# Reading a minibinder's interface with an anti-sigma factor antagonist

A phenylalanine sits in a loop among acidic residues on our target, an anti-sigma factor antagonist from a Streptomyces species. Nearby helices add an arginine and greasy side chains to the site.

Target sequence: MGCIEDLERGEQGVTDDVQRRVVHVGGEMDVDRAPMLRHALHTAITEPGGPAEIVVDLSDLSFCDSSGLSVLVNARPTAAEHGRRISLRNPQPQFRRLLEMSGADALFPITDS

Starting binder, 84 residues: PSAAEIDAGVDRIVEEARKRVERVVASLRRRGTPAARAAEFKIEIQFGDLIAWGAFYKRTKTEETKGDFEENLRRLRKTLRKNA

Nothing here is measured: every structure and effect comes from computational prediction. Each candidate changes the current lead, initially the starting binder, and is compared with it.

## R59F and D68Q

Should we expect R59F with D68Q to bind worse than the current lead?

Prediction: Yes, far worse. In the lead, R59 on binder helix 2 grazes target M101, while D68 on helix 3 forms a salt bridge with target R97. Neutral glutamine cannot supply that charge pairing. The candidate has no reliable placement, and either change could be responsible.

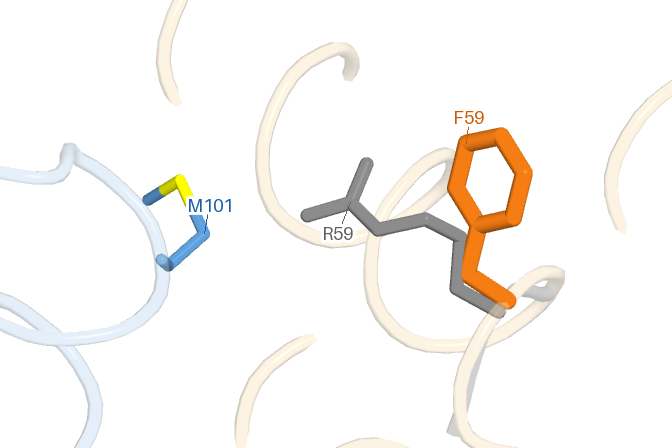
R59F near target M101, overlaid on the lead's pose, with the old side chain gray, the new one orange and target residues blue. Only one of the repeated predictions is pictured each time, with dashes for its possible hydrogen bonds; some don't hold up in repeat predictions, and the text doesn't count them.

## D49A and E64R

True or false: D49A with E64R changes predicted binding very little?

Prediction: False; it deteriorates greatly. Binder D49, on helix 2, hydrogen-bonds to target S66, and E64, on helix 3, rests against target R97. Alanine's side chain cannot make those bonds, and arginine brings positive charge toward R97. With the docking now uncertain, their effects cannot be separated.

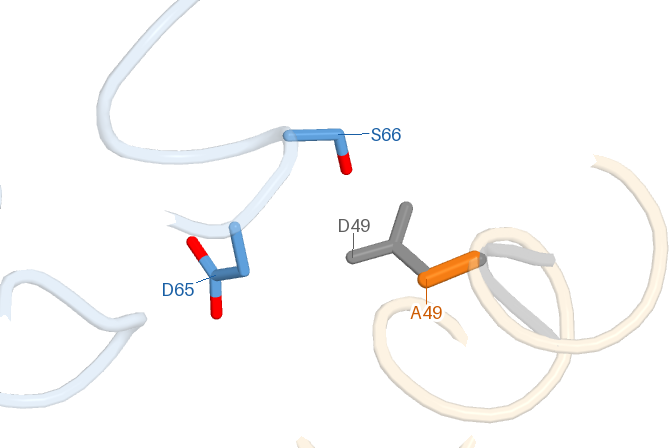
D49A overlaid on the lead's pose beside target D65 and S66.

## D68A

Does D68A favour or disfavour binding in the model?

Prediction: It strongly disfavours binding. Alanine removes the carboxylate that pairs with target R97, and no dependable pose remains. This lone change suggests that the salt bridge helps anchor the binder.

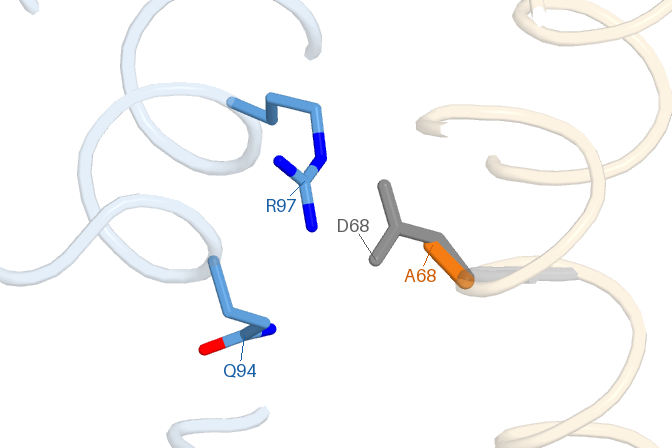
D68A overlaid on the lead's pose beside target Q94 and R97.

## R75M

Is the R75M candidate expected to bind worse?

Prediction: Yes, much worse. On binder helix 3, R75 pairs with target E28 and lies against target F63. Methionine keeps only the F63 contact, and binder E71 now sits close to the similarly charged E28. Losing the salt bridge and gaining repulsion may both hurt.

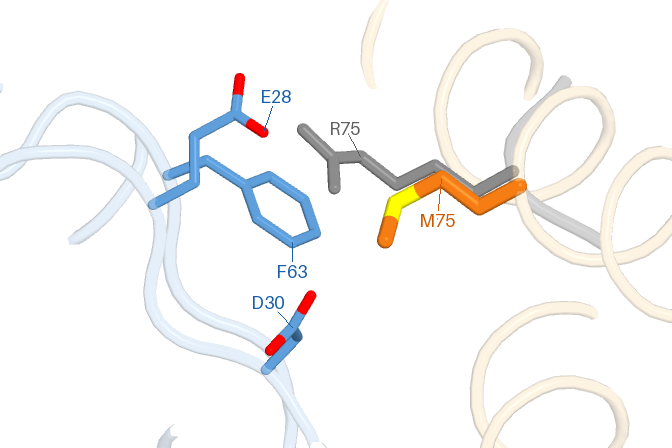
R75M with target E28, D30 and F63.

## E70L

True or false: E70L leaves predicted binding almost unchanged?

Prediction: False; it improves. Neither glutamate nor leucine at this helix 3 position touches the target steadily, so contacts do not explain the gain. Leucine might stabilise the binder's helix. E70L enters the current lead.

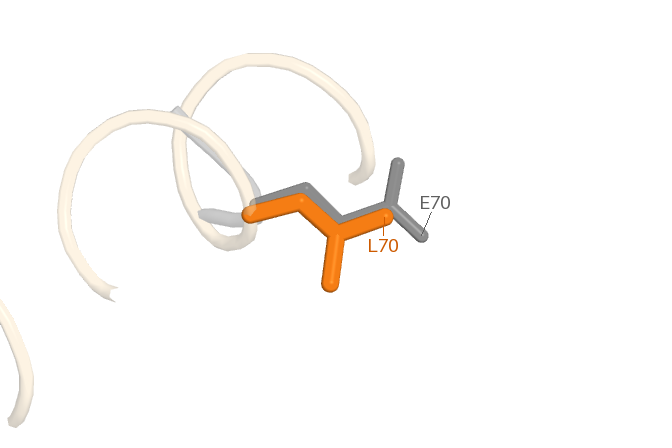
E70L, with no target residue near enough to draw.

## F56Q

Does the model suggest that F56Q helps or hinders binding?

Prediction: It hinders binding greatly. The ring of F56, on binder helix 2, covers target E100 and M101. Glutamine retains only M101, and its polar amide is probably a poor cover for that greasy side chain.

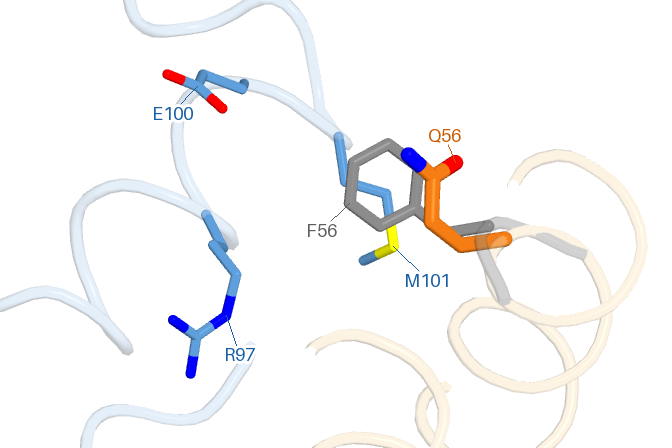
F56Q with target R97, E100 and M101.

## R59F

Should R59F alone be expected to weaken binding?

Prediction: Yes, severely. Binder R59 has no lasting target contact in the current lead, yet phenylalanine leaves the placement unresolved. The contacts offer no explanation, though this change may have contributed to the first candidate's decline.

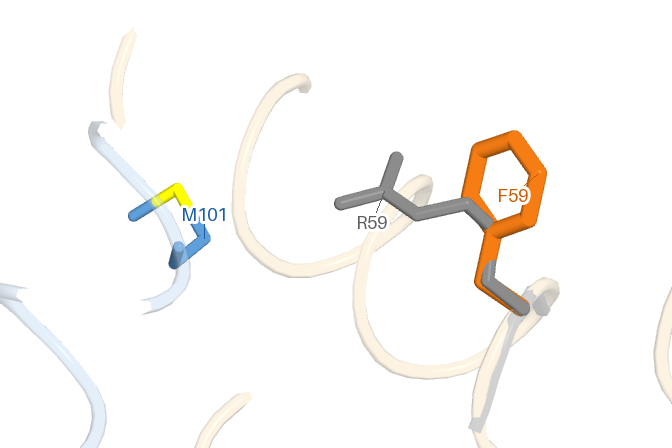
R59F overlaid on the lead's pose near target M101.

## D68N and R75I

True or false: D68N with R75I makes little difference to modelled binding?

Prediction: False; it falls sharply. These neutral replacements remove the charges that pair binder helix 3 with target R97 and E28. No trustworthy pose emerges, consistent with the earlier single changes at both positions.

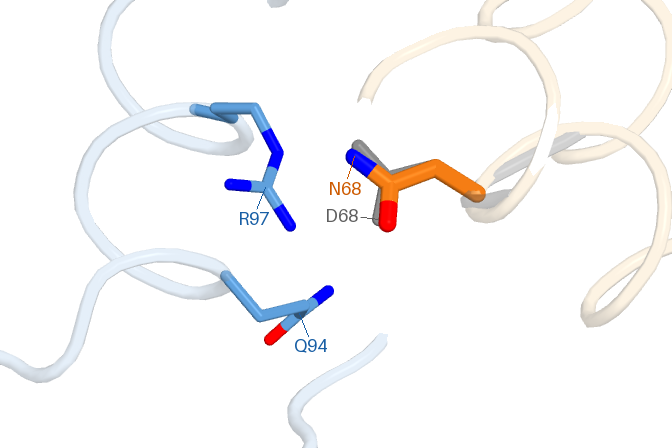
D68N overlaid on the lead's pose beside target Q94 and R97.

## W53A

Is W53A favourable or unfavourable for predicted binding?

Prediction: Very unfavourable. W53, on binder helix 2, spreads across target R97, L98 and M101. Alanine's methyl group presumably leaves that patch uncovered, and the binder no longer docks convincingly.

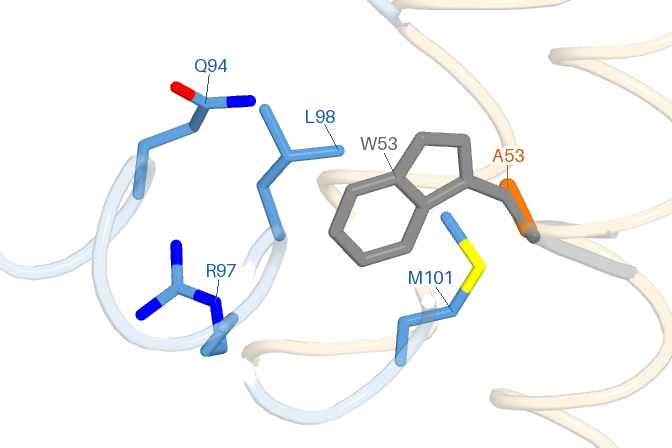
W53A overlaid on the lead's pose with target Q94, R97, L98 and M101.

## F56P and D68E

Would we expect F56P with D68E to bind worse?

Prediction: Yes, far worse. The binder adopts a different pose: P56 meets target P77 instead of E100 and M101, and E68 lacks the bridge to target R97. Proline may distort helix 2, while glutamate's extra length may misplace the charge.

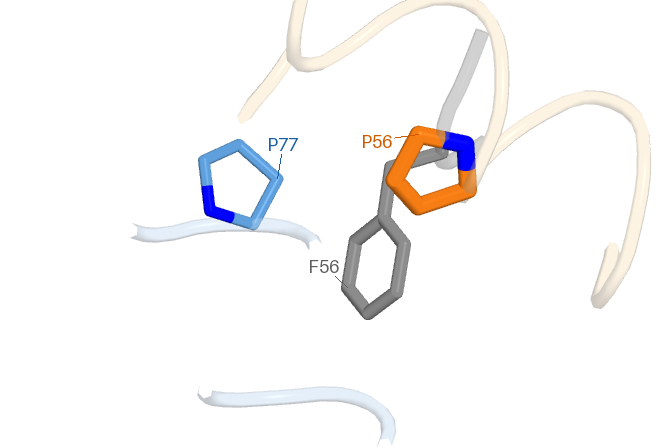
F56P near target P77, with the old binder overlaid on the new pose.

## E64R

True or false: E64R alone has little effect on computed binding?

Prediction: False; it deteriorates greatly. Binder E64 lies against target R97, so arginine here would bring positive charges together. Repulsion is a plausible reason why no firm pose is found.

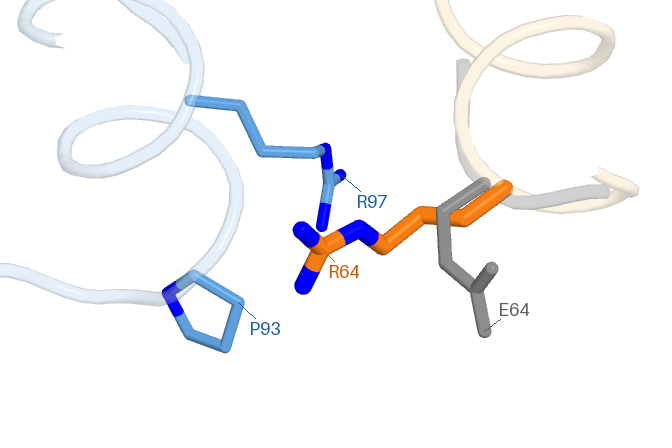
E64R overlaid on the lead's pose beside target P93 and R97.

## W53I and R75W

Do W53I and R75W together favour or disfavour modelled binding?

Prediction: They strongly disfavour it. Isoleucine offers less surface to target R97, L98 and M101, while tryptophan gives up the salt bridge to target E28. The pose is unreliable, and neither change can be blamed individually.

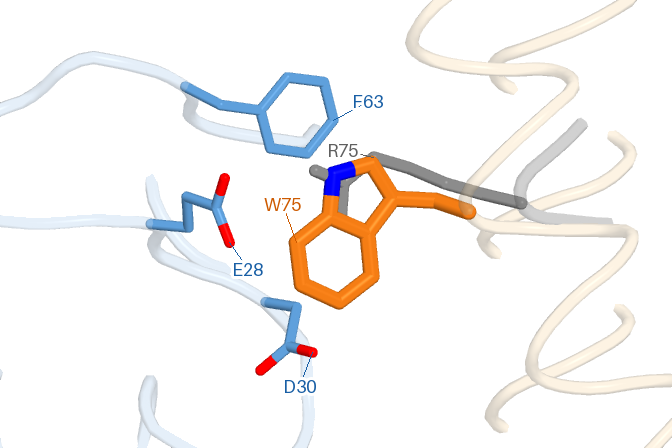
R75W with target E28, D30 and F63.

## D49M and R75Y

Is D49M with R75Y expected to bind worse?

Prediction: No, about the same. Binder M49 loses the hydrogen bonds to target S66 but packs against it and D65, without aspartate's like-charge conflict with D65. Binder Y75 hydrogen-bonds to target E28 and lies against E28 and F63, and binder N72 also meets F63. Gains and losses may cancel; the lead stays unchanged.

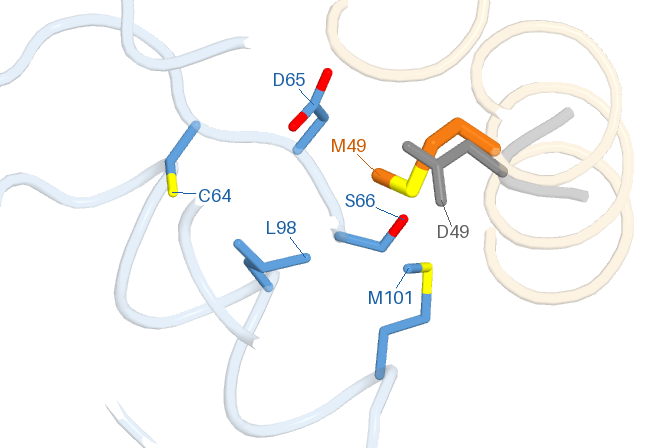
D49M with target C64, D65, S66, L98 and M101.

## R75Q

True or false: R75Q hardly alters predicted binding?

Prediction: False; it weakens. Like methionine, glutamine keeps target F63 but loses E28, although the decline is smaller. Touching F63 alone seems insufficient at this position.

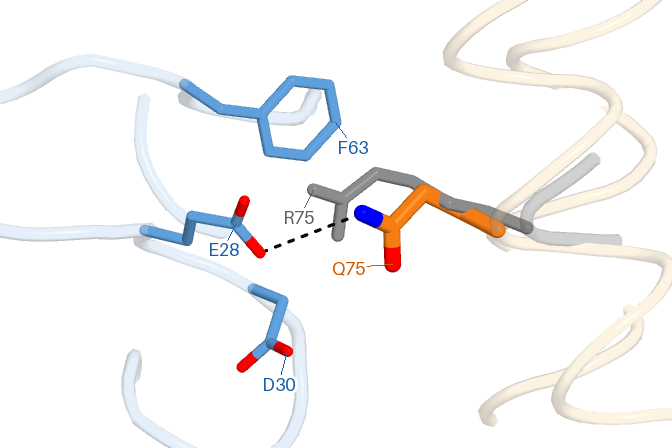
R75Q with target E28, D30 and F63.

## N72M

Does N72M help or hinder binding in the model?

Prediction: It helps. N72, on binder helix 3, only brushes target F63, whereas methionine settles against it. A longer, nonpolar side chain probably suits the aromatic ring better. N72M joins E70L in the current lead.

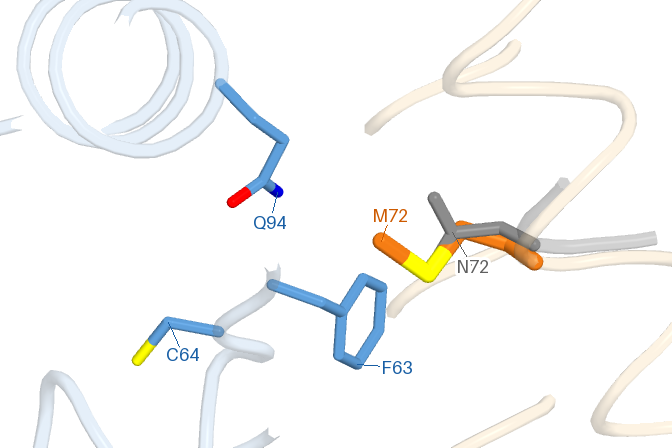
N72M with target F63, C64 and Q94.

## D68E and R75E

Should we expect D68E with R75E to bind worse?

Prediction: Yes, much worse. D68E lengthens the side chain paired with target R97, and R75E points an acid toward target E28. Either could upset the interface, and the model settles on no credible pose.

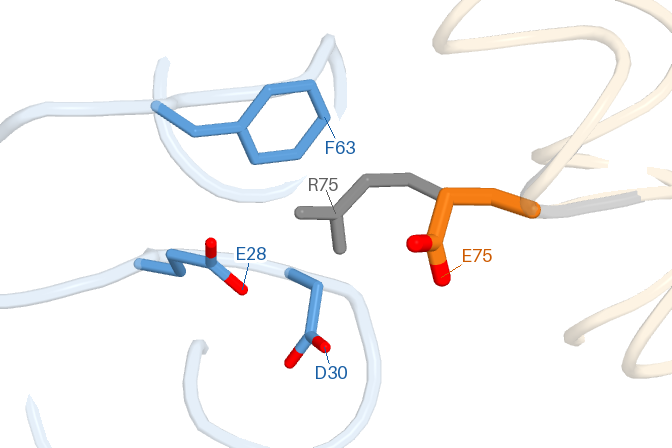
R75E overlaid on the lead's pose with target E28, D30 and F63.

## F41Y and R75W

True or false: F41Y with R75W changes predicted binding very little?

Prediction: False; it improves. On binder helix 2, Y41 touches target V31 just as phenylalanine does. W75 trades the salt bridge for broad packing over target E28, D30, F63 and D65, although binder E71 now lies near E28's like charge. That coverage may explain the gain, but neither change is tested alone. Both enter the current lead.

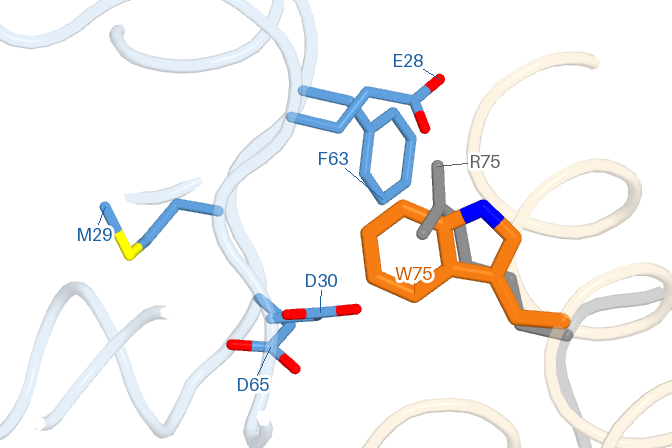
R75W with target E28, M29, D30, F63 and D65.

## E64A

Does E64A favour or disfavour computed binding?

Prediction: Neither. Alanine still touches target R97, so the acid at binder position 64 appears dispensable. The earlier E64R result probably reflects arginine's charge or bulk. The lead keeps E64.

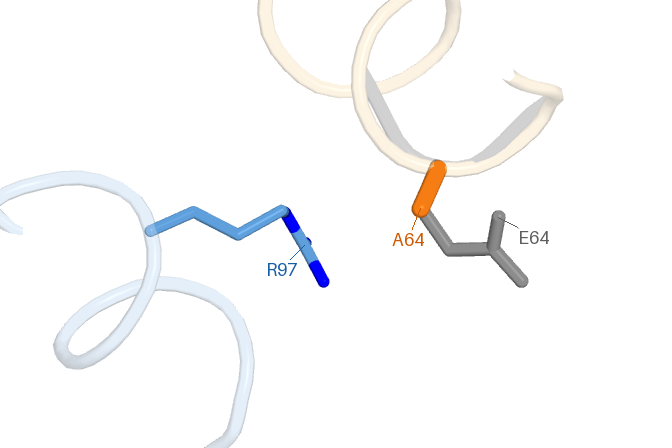
E64A beside target R97.

## K42Q and E71P

Is K42Q with E71P expected to bind worse?

Prediction: Yes, far worse. On binder helix 2, Q42 keeps target V31 but loses lysine's salt bridge to D32, and Y41 slips off V31. P71 still touches target F63 and removes the charge near E28, but may bend helix 3. New contacts, binder F56 with target R97 and binder M72 with target D65, apparently cannot compensate. Either change could dominate.

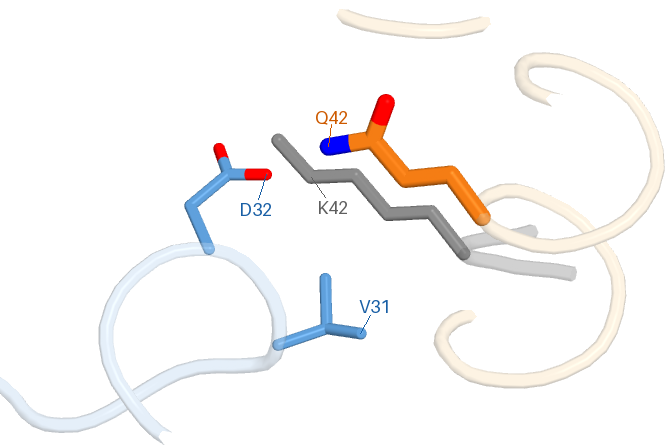
K42Q with target V31 and D32.

## What this target wants from a binder

The best design carries F41Y, E70L, N72M and R75W. It has a confidently modelled interface and is predicted to bind far better than the starting binder.

Final sequence: PSAAEIDAGVDRIVEEARKRVERVVASLRRRGTPAARAAEYKIEIQFGDLIAWGAFYKRTKTEETKGDFLEMLRWLRKTLRKNA

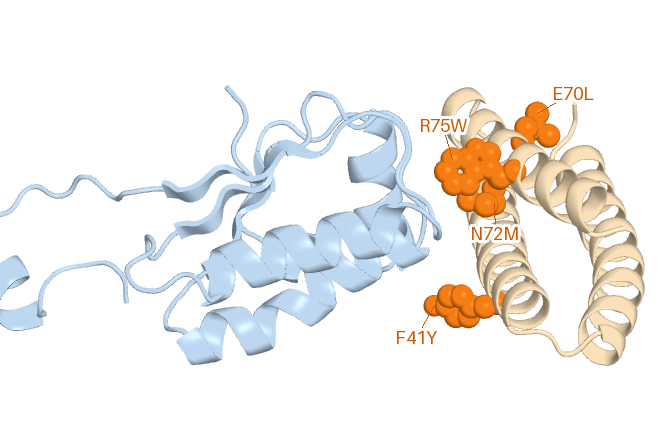
The final complex, with the target pale blue, the binder pale orange and side chains differing from the start as orange spheres.

On binder helix 2, the predictions favour large aromatics, W53 and F56, over the target patch formed by R97, L98, E100 and M101, with A52 alongside. Binder Y41, K42 and I45 surround target V31, and K42 pairs with target D32. Binder D49 hydrogen-bonds to target S66, though methionine is tolerated there together with R75Y.

On helix 3, they favour aspartate at 68 opposite target R97; every candidate replacing it fares far worse. Target F63 suits a nonpolar partner at binder position 72. Position 75 does best with side chains that reach both target F63 and E28: arginine, or tyrosine or tryptophan in the D49M and F41Y pairings respectively. Leucine at 70 helps without steady contact.

The predictions argue against shrinking W53, replacing F56 with glutamine, or placing phenylalanine at 59, arginine at 64, or methionine or glutamine at 75. Helix prolines and an acid at 75 also look risky, though they appear only in paired changes.